The target is antibiotic biosynthesis monooxygenase from Bifidobacterium.

Target sequence: MQVIYATVHVKDENKTEFVRIMTELVTKSAAEPGCAGYNLLQREDDPNEFAFVEFWPTEEAHTAHCDTEHFQTLFPQACALIEGEVEGIISNVLV

Starting antibody Fv, numbered sequentially along each chain: VH: QVQLVQSGAEVKKPGASVKVSCKASGYTFTDYTMNWMRQAPGQGLEWMGWINIGTGITKYADKFQGRVTFTLDTSISTAYMELSRLRSDDTAVYYCARSTHAWTAPIDYWGQGTLVTVSS VL: DVVMTQSPLSLPVTLGQPASISCRSSQSLVSVFSKNALHWYLQKPGQSPQLLIYKISNRASGVPDRFSGSGSGTDFTLKISRVEAEDVGVYYCMQNLYVPFTFGQGTKLEIK

Predicted starting complex, target first:
């Protein structure tokens, strides 16, 4: 089981559109047969900071996710609305 | 057949603006992203940014942020690039080129280029 | 910015002989989200660039099979198995994983 997570910062003027795009991405990604979990989080004490948290049983499942139409079309749009670039961190579930 | 036809060459003075048009045909305009590049005489290629034609979302290279604006007229399948506060080192051939909206998709078809000369 | 460095910058080749162009990125083009955001373009004399190879190794439509691409991480190669007169021009690698998208400085292929 791999967990992929990233934190991003979104200015006030972009938050509504960012959440709209990410809602569609999350909904479609969570429906993938290879996805064990996919969520967008908003930091409680900084509502301009968001996190993606993704659960993939195999590396192949995540590779397939990155090839889906919904990732390919929505991810670049979401990335255009963040400050800086997204950096994904891969971790293995230990417990 | 995919075609991107750009507006003709322009001569500008420093401090002016230029607006280059790019008319698309042979495909569904709104299903693609338009990229803009430039090439100074005898030099390599430089990416300026993209606009997702279906959504209007733009990304500009930081170097051009604040000076470049991408716009669209979807009724005539045309993309525009406007560069303001021109300097002599903005002299280049400017290209529009499309990609699909897919992440890391290649830039596949290029316009013929528009020479913009900035001189006093 | 990711710097793309091509070698050689000038490539004189005898007609019918192989050619090889190297492209190296200043940082790895491997990320969580993509491993293959490296493309090759040919700009023939007096023409716009045209897509030659995309995503490291895929030939664009109409590109002859004498062209091939390979590599990973930071090191990428374009090969022409038998150079023809129509292959003359400037070859560029380009990465589009990181913004700004960046091109190599170009390799001018000439028949000697």
């Amino acid at each position: 089981m791999q967990v992929i997570y990233a934190t991003v910062h979104v200015k006030d003027e972009n938050k509504t559109e960012f959440v709209r795009i990410m809602t569609e991405l999350v909904t479609k990604s969570a429906a993938e047969p290879g996805c064990a979990g996919y969520n967008l989080l908003q930091r409680e004490d900084d509502p301009n900071e968001f996190a993606f948290v993704e659960f993939w049983p195999t590396e192949e499942a995540h590779t397939a996710h990155c090839d889906t139409e919904h990732f390919q079309t929505l991810f670049p749009q979401a990335c255009a609305l963040i400050e800086g670039e997204v950096e994904g961190i891969i971790s293995n579930v230990l417990v | 057949q995919v075609q991107l036809v750009q507006s003709g060459a322009e001569v500008k003075k420093p401090g002016a603006s230029v607006k280059v048009s790019c008319k698309a045909s042979g495909y569904t305009f709104t299903d693609y992203t338009m990229n803009w590049m430039r090439q100074a005489p005898g030099q390599g290629l430089e990416w300026m940014g993209w606009i997702n034609i279906g959504t209007g979302i733009t990304k500009y290279a930081d170097k051009f942020q604040g000076r470049v604006t991408f716009t669209l007229d979807t009724s005539i399948s045309t993309a525009y690039m406007e560069l303001s506060r021109l300097r002599s080192d903005d002299t280049a051939v400017y290209y529009c080129a499309r990609s699909t909206h897919a992440w890391t998709a290649p830039i596949d078809y290029w316009g013929q280029g528009t020479l913009v000369t900035v001189s006093s | 910015d990711v710097v793309m460095t091509q070698s050689p910058l000038s490539l004189p080749v005898t007609l019918g002989q192989p050619a090889s162009i190297s492209c190296r990125s200043s940082q790895s083009l491997v990320s969580v989200f993509s491993k293959n955001a490296l493309h090759w373009y040919l700009q023939k004399p007096g023409q716009s660039p045209q897509l030659l190879i995309y995503k490291i190794s895929n030939r664009a439509s109409g590109v002859p099979d004498r062209f091939s691409g390979s590599g990973s991480g930071t090191d990428f190669t374009l090969k022409i198995s038998r150079v023809e007169a129509e292959d003359v021009g400037v070859y560029y690698c380009m990465q589009n994983l990181y913004v700004p998208f960046t091109f190599g400085q170009g390799t001018k292929l000439e028949i000697k």

All structures and binding effects here are computed rather than measured, and may be mistaken.

## Design 1: VH W103L

Q: Is the VH W103L variant predicted to bind worse than the starting design?

A: No, it is about equivalent. Neither tryptophan nor leucine at this CDR-H3 position yields a reliable model of the complex, so there are no contacts to compare. The starting design remains the current lead.

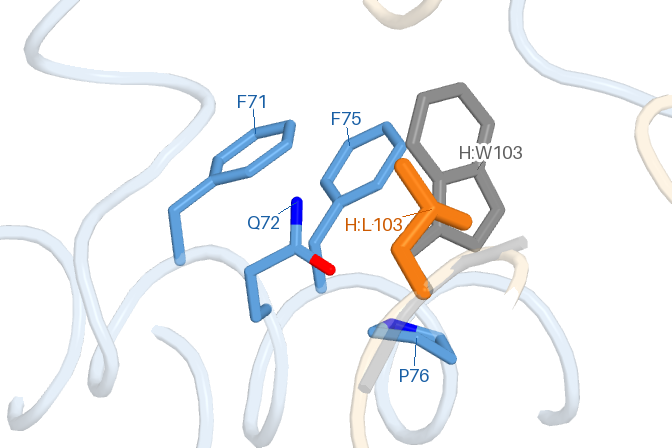
VH W103L is shown with target F71, Q72, F75 and P76, the old side chain in gray, the new in orange and target residues in blue. Throughout, dashed lines are the polar contacts of just the one model drawn; the discussion ignores those that don't recur across predictions.

## Design 2: VH K59G

Q: Is VH K59G expected to increase affinity?

A: No; a decrease is expected. Glycine removes a CDR-H2 side chain and may loosen the backbone, but neither version docks convincingly, so contacts cannot explain the loss. The lysine stays.

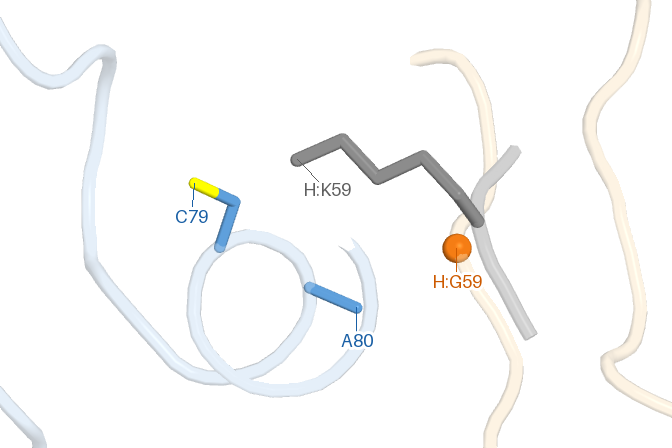
VH K59G is shown with target C79 and A80.

## Design 3: VH W103Y

Q: Would VH W103Y be a gain or a loss for predicted binding?

A: A large gain. The previously uncertain complex now takes a definite shape. The tyrosine rests against target F71, Q72, F75 and P76, and its backbone hydrogen-bonds with Q72. A single aromatic ring plausibly fits this helical patch better than bulkier tryptophan or nonaromatic leucine. This becomes the current lead.

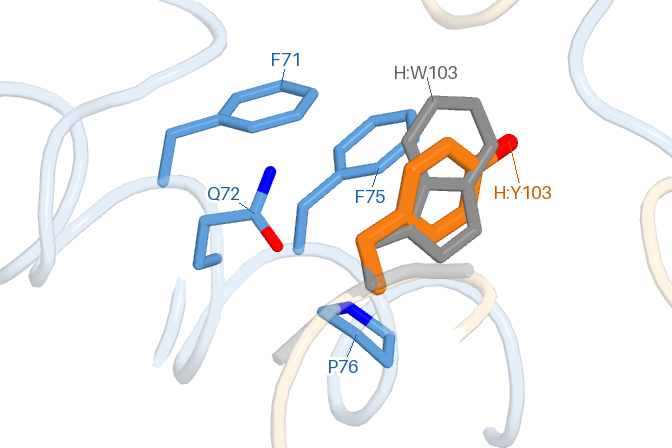
VH W103Y is shown with target F71, Q72, F75 and P76.

## Design 4: VH A102T, VH Y103K, VL F33V

Q: If we introduce VH A102T, VH Y103K and VL F33V, should we expect improvement?

A: No, expect a steep decline. In the current lead, VH A102 touches target Q72, VH Y103 covers the helical patch, and VL F33 in CDR-L1 meets target F71, F75 and V86. The variant cannot be placed reliably. Losing two aromatic rings is a likely cause, though no mutation is isolated. None is kept.

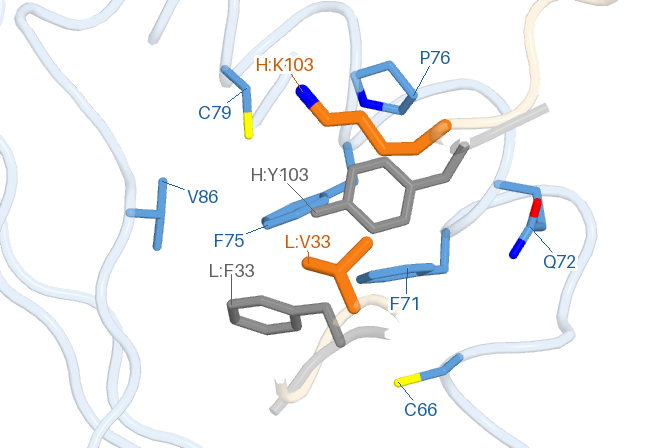
VL F33V and VH Y103K are overlaid on the earlier design's pose, near target F71, Q72, F75, P76 and V86.

## Design 5: VH A102K

Q: What is the predicted effect of VH A102K on binding?

A: Positive. Alanine touches only target Q72; lysine keeps that contact and forms a salt bridge with target E69. Reaching this acidic side chain probably explains the gain, and the variant becomes the current lead.

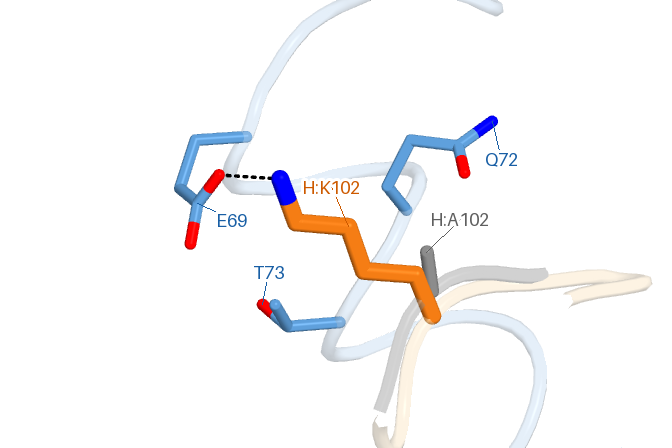
VH A102K is shown with target E69, Q72 and T73.

## Design 6: VL F33Y

Q: Is the VL F33Y variant expected to bind worse?

A: No, about equally. Both rings lie against target F71, F75 and V86. The hydroxyl adds a hydrogen bond to target E54, perhaps only repaying the cost of displacing water. The current lead is unchanged.

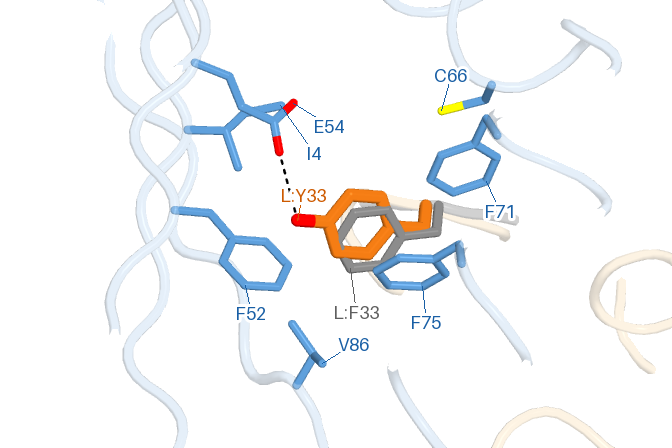
VL F33Y is shown with target E54, F71, F75 and V86.

## Design 7: VH K59W

Q: Is the VH K59W variant predicted to bind worse than the current lead?

A: Yes, much worse. Both side chains contact target A80, so the contacts offer no clear reason. The rigid indole may be too broad for this spot. The mutation is dropped.

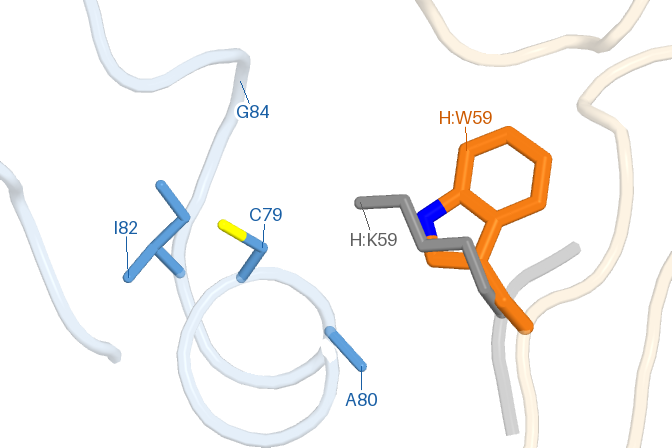
VH K59W is shown with target C79, A80, I82 and G84.

## Design 8: VH K102H

Q: Is VH K102H expected to increase affinity?

A: No; little change is expected. Histidine still touches target Q72 and replaces the salt bridge to target E69 with a hydrogen bond and packing. Either way of engaging the glutamate seems to serve. The current lead keeps lysine.

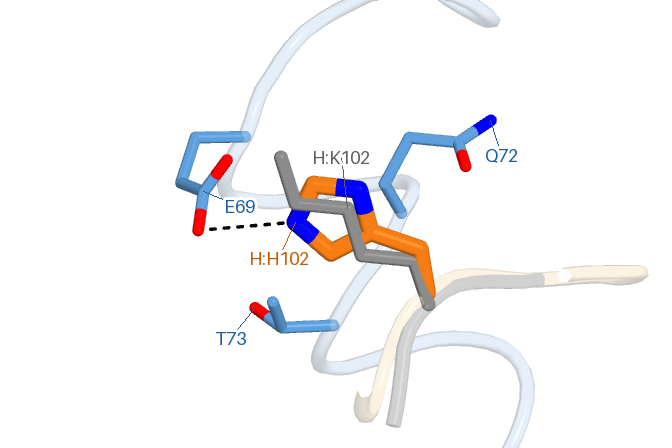
VH K102H is shown with target E69, Q72 and T73.

## Design 9: VL V32F

Q: Would VL V32F be a gain or a loss for predicted binding?

A: A large loss. This CDR-L1 valine nestles against target I4 and I90, both on strands, and G88. Phenylalanine keeps the isoleucine contacts but trades G88 for target H62. The site probably suits a compact side chain better than a ring, and valine stays.

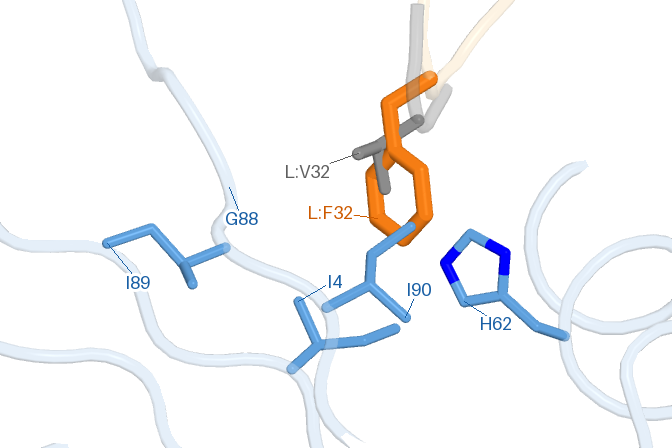
VL V32F is shown with target I4, H62, G88 and I90.

## Design 10: VH I57T, VH K102R, VL Y98H

Q: If we introduce VH I57T, VH K102R and VL Y98H, should we expect improvement?

A: No, expect a decline. In CDR-H2, threonine gives up isoleucine's packing with target Q77 and L81 and only grazes A80. Arginine preserves the salt bridge to target E69, while the CDR-L3 histidine turns a faint contact with target E85 into packing and a hydrogen bond. VH Y103 also loses its packing against target Q72. The lost packing may outweigh the additions, but no single mutation can be blamed. All three are dropped.

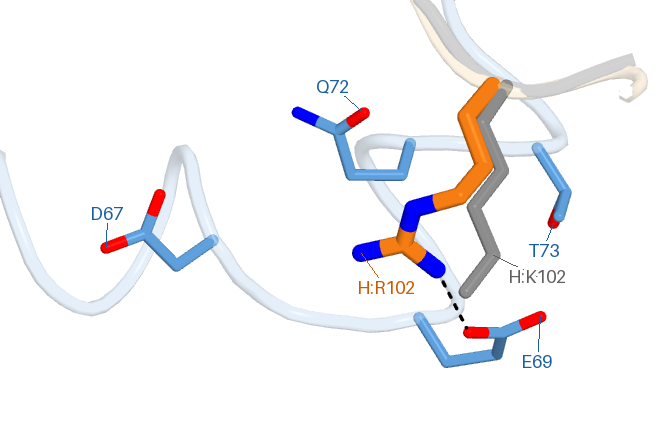
VH K102R is shown with target D67, E69, Q72 and T73.

## Design 11: VH Y103A, VL V32S

Q: What is the predicted effect of VH Y103A with VL V32S?

A: Strongly negative. Alanine removes the ring lying against target F71 and F75, and serine replaces the hydrophobic group beside target I4 and I90. No dependable binding arrangement remains. Either mutation or both could be responsible, and neither is kept.

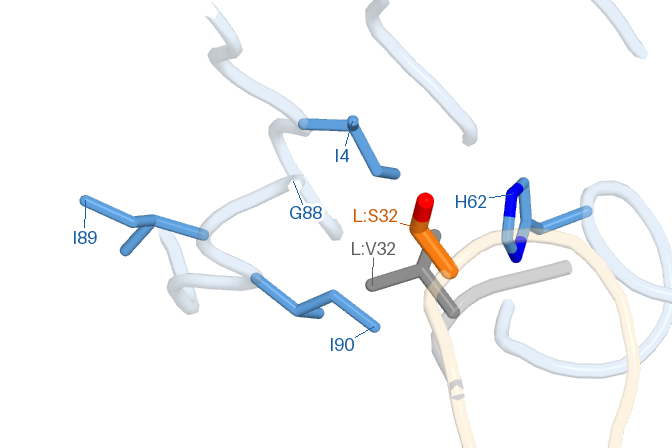
VL V32S is shown with target I4, H62, G88 and I90.

## Design 12: VH H101P, VL F33Y

Q: Is the variant with VH H101P and VL F33Y expected to bind worse?

A: No, better. In CDR-H3, histidine leans on target T73, whereas proline just brushes Q72, T73 and P76. VL Y33 keeps the phenylalanine's contacts, and VH I57 gains one with target E17. Since VL F33Y alone is neutral, proline probably contributes, perhaps by stiffening the loop, though it may need its partner. Both enter the current lead.

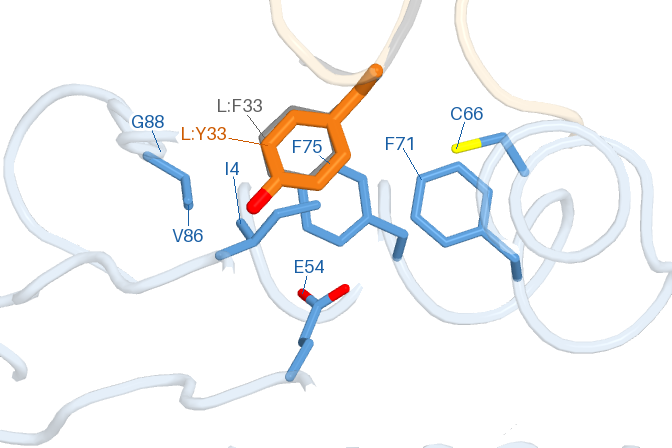
VL F33Y is shown with target E54, F71, F75 and V86.

## Design 13: VH P101Y, VL V32Y

Q: Is the variant with VH P101Y and VL V32Y predicted to bind worse than the current lead?

A: Yes, far worse. VH Y101 replaces proline's light contacts with packing on target E69 and T73 and a hydrogen bond to E69. VL Y32 loses target G88 and hydrogen-bonds to H62, while VH I57 loses target E17. The result echoes VL V32F, suggesting crowding despite the new bonds, although removing proline may also matter. Neither mutation is kept.

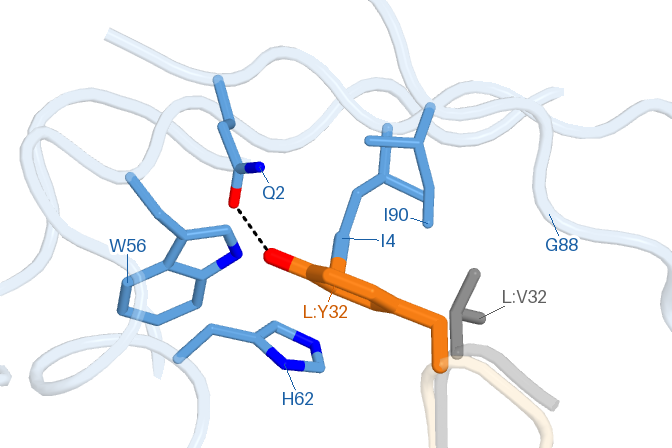
VL V32Y is shown with target I4, H62, G88 and I90.

## Design 14: VH N52I, VH K59L, VL Y98W

Q: Are VH N52I, VH K59L and VL Y98W together expected to increase affinity?

A: Yes, an increase is expected. In CDR-H2, isoleucine presses against target Q77, which asparagine hardly reaches, and leucine takes over lysine's contact with target A80. Tryptophan lies against target E85, as tyrosine does in the current lead. More hydrophobic packing may explain the gain, but the credit belongs to the set. All three are carried forward.

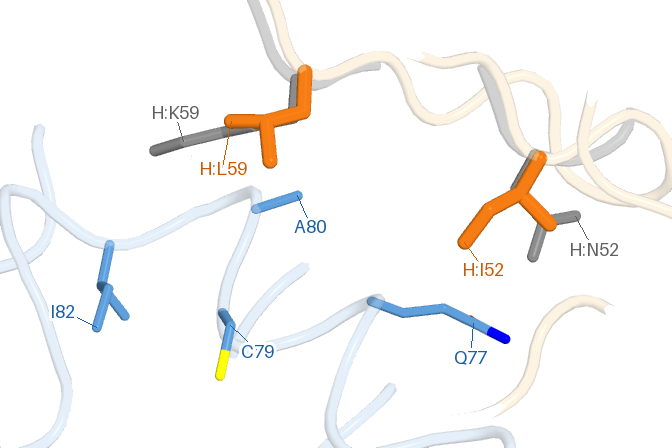
VH K59L and VH N52I are shown with target Q77, C79, A80 and I82.

## Design 15: VH I53V

Q: Would VH I53V be a gain or a loss for predicted binding?

A: Neither one. This CDR-H2 position makes no lasting target contact with either residue, so trimming one carbon presumably matters little. The current lead stands.

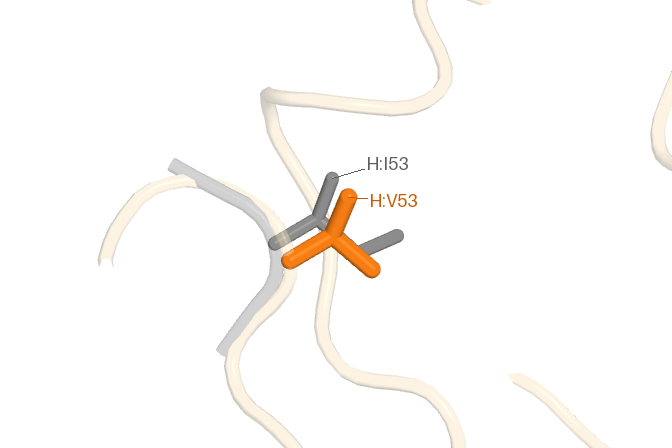
VH I53V is shown, with no target residue close enough to draw.

## Design 16: VL Y33K

Q: If we introduce VL Y33K, should we expect improvement?

A: No, expect no meaningful change. Tyrosine hydrogen-bonds to target E54 and contacts F71, F75 and V86. Lysine forms a salt bridge with target E54, hydrogen-bonds to H62 and lies along C66, F71 and F75. These interactions may compensate for the missing ring. Tyrosine stays.

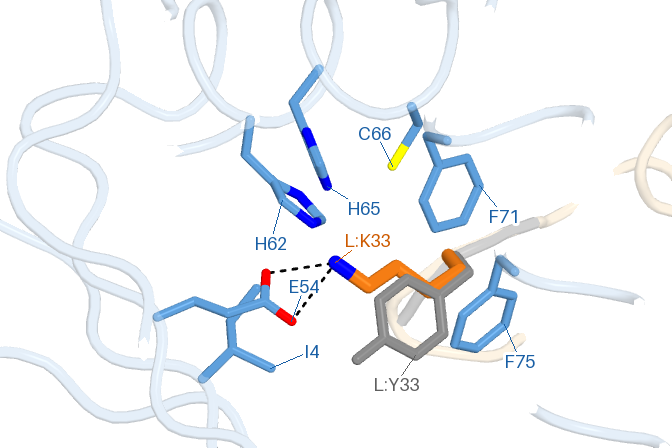
VL Y33K is shown with target E54, H62, C66, F71 and F75.

## What the target wants

The best design overall is design 14, predicted to bind far better than the start. It carries VH N52I, K59L, H101P, A102K and W103Y, with VL F33Y and Y98W.

Final sequence: VH: QVQLVQSGAEVKKPGASVKVSCKASGYTFTDYTMNWMRQAPGQGLEWMGWIIIGTGITLYADKFQGRVTFTLDTSISTAYMELSRLRSDDTAVYYCARSTPKYTAPIDYWGQGTLVTVSS VL: DVVMTQSPLSLPVTLGQPASISCRSSQSLVSVYSKNALHWYLQKPGQSPQLLIYKISNRASGVPDRFSGSGSGTDFTLKISRVEAEDVGVYYCMQNLWVPFTFGQGTKLEIK

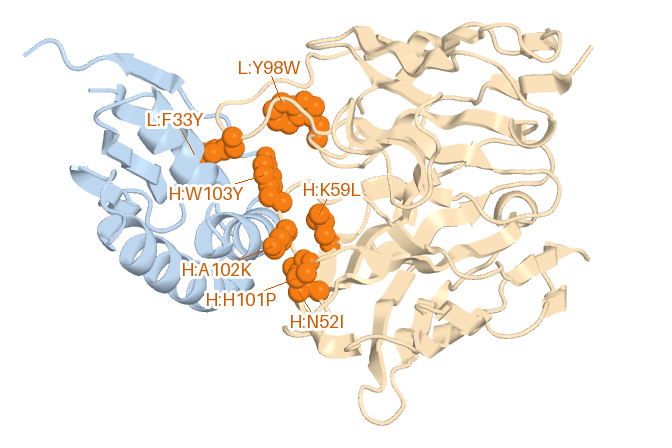
The final complex is shown with the target in pale blue, the binder in pale orange and side chains that differ from the start as orange spheres.

The predictions favor tyrosine at VH 103, against target F71, Q72, F75 and P76, with a backbone hydrogen bond to Q72. Beside it, VH 102 does well with lysine or histidine engaging target E69. VL 33 shares the target's aromatic patch and accepts phenylalanine, tyrosine or lysine, while VL 32 prefers compact valine near target G88 and I90.

Other preferences rest on combined mutations: proline at VH 101, and hydrophobic VH I52, VH L59 and VL W98 against target Q77, A80 and E85, respectively. The unchanged VH I57, VH W50 and VL V99 also meet those three residues, the last through its backbone.

The predictions disfavor aromatic rings at VL 32, glycine or tryptophan at VH 59, and giving up VH Y103. They appear to reward side chains that fit the available space, and an extra hydrogen bond does not by itself promise a gain.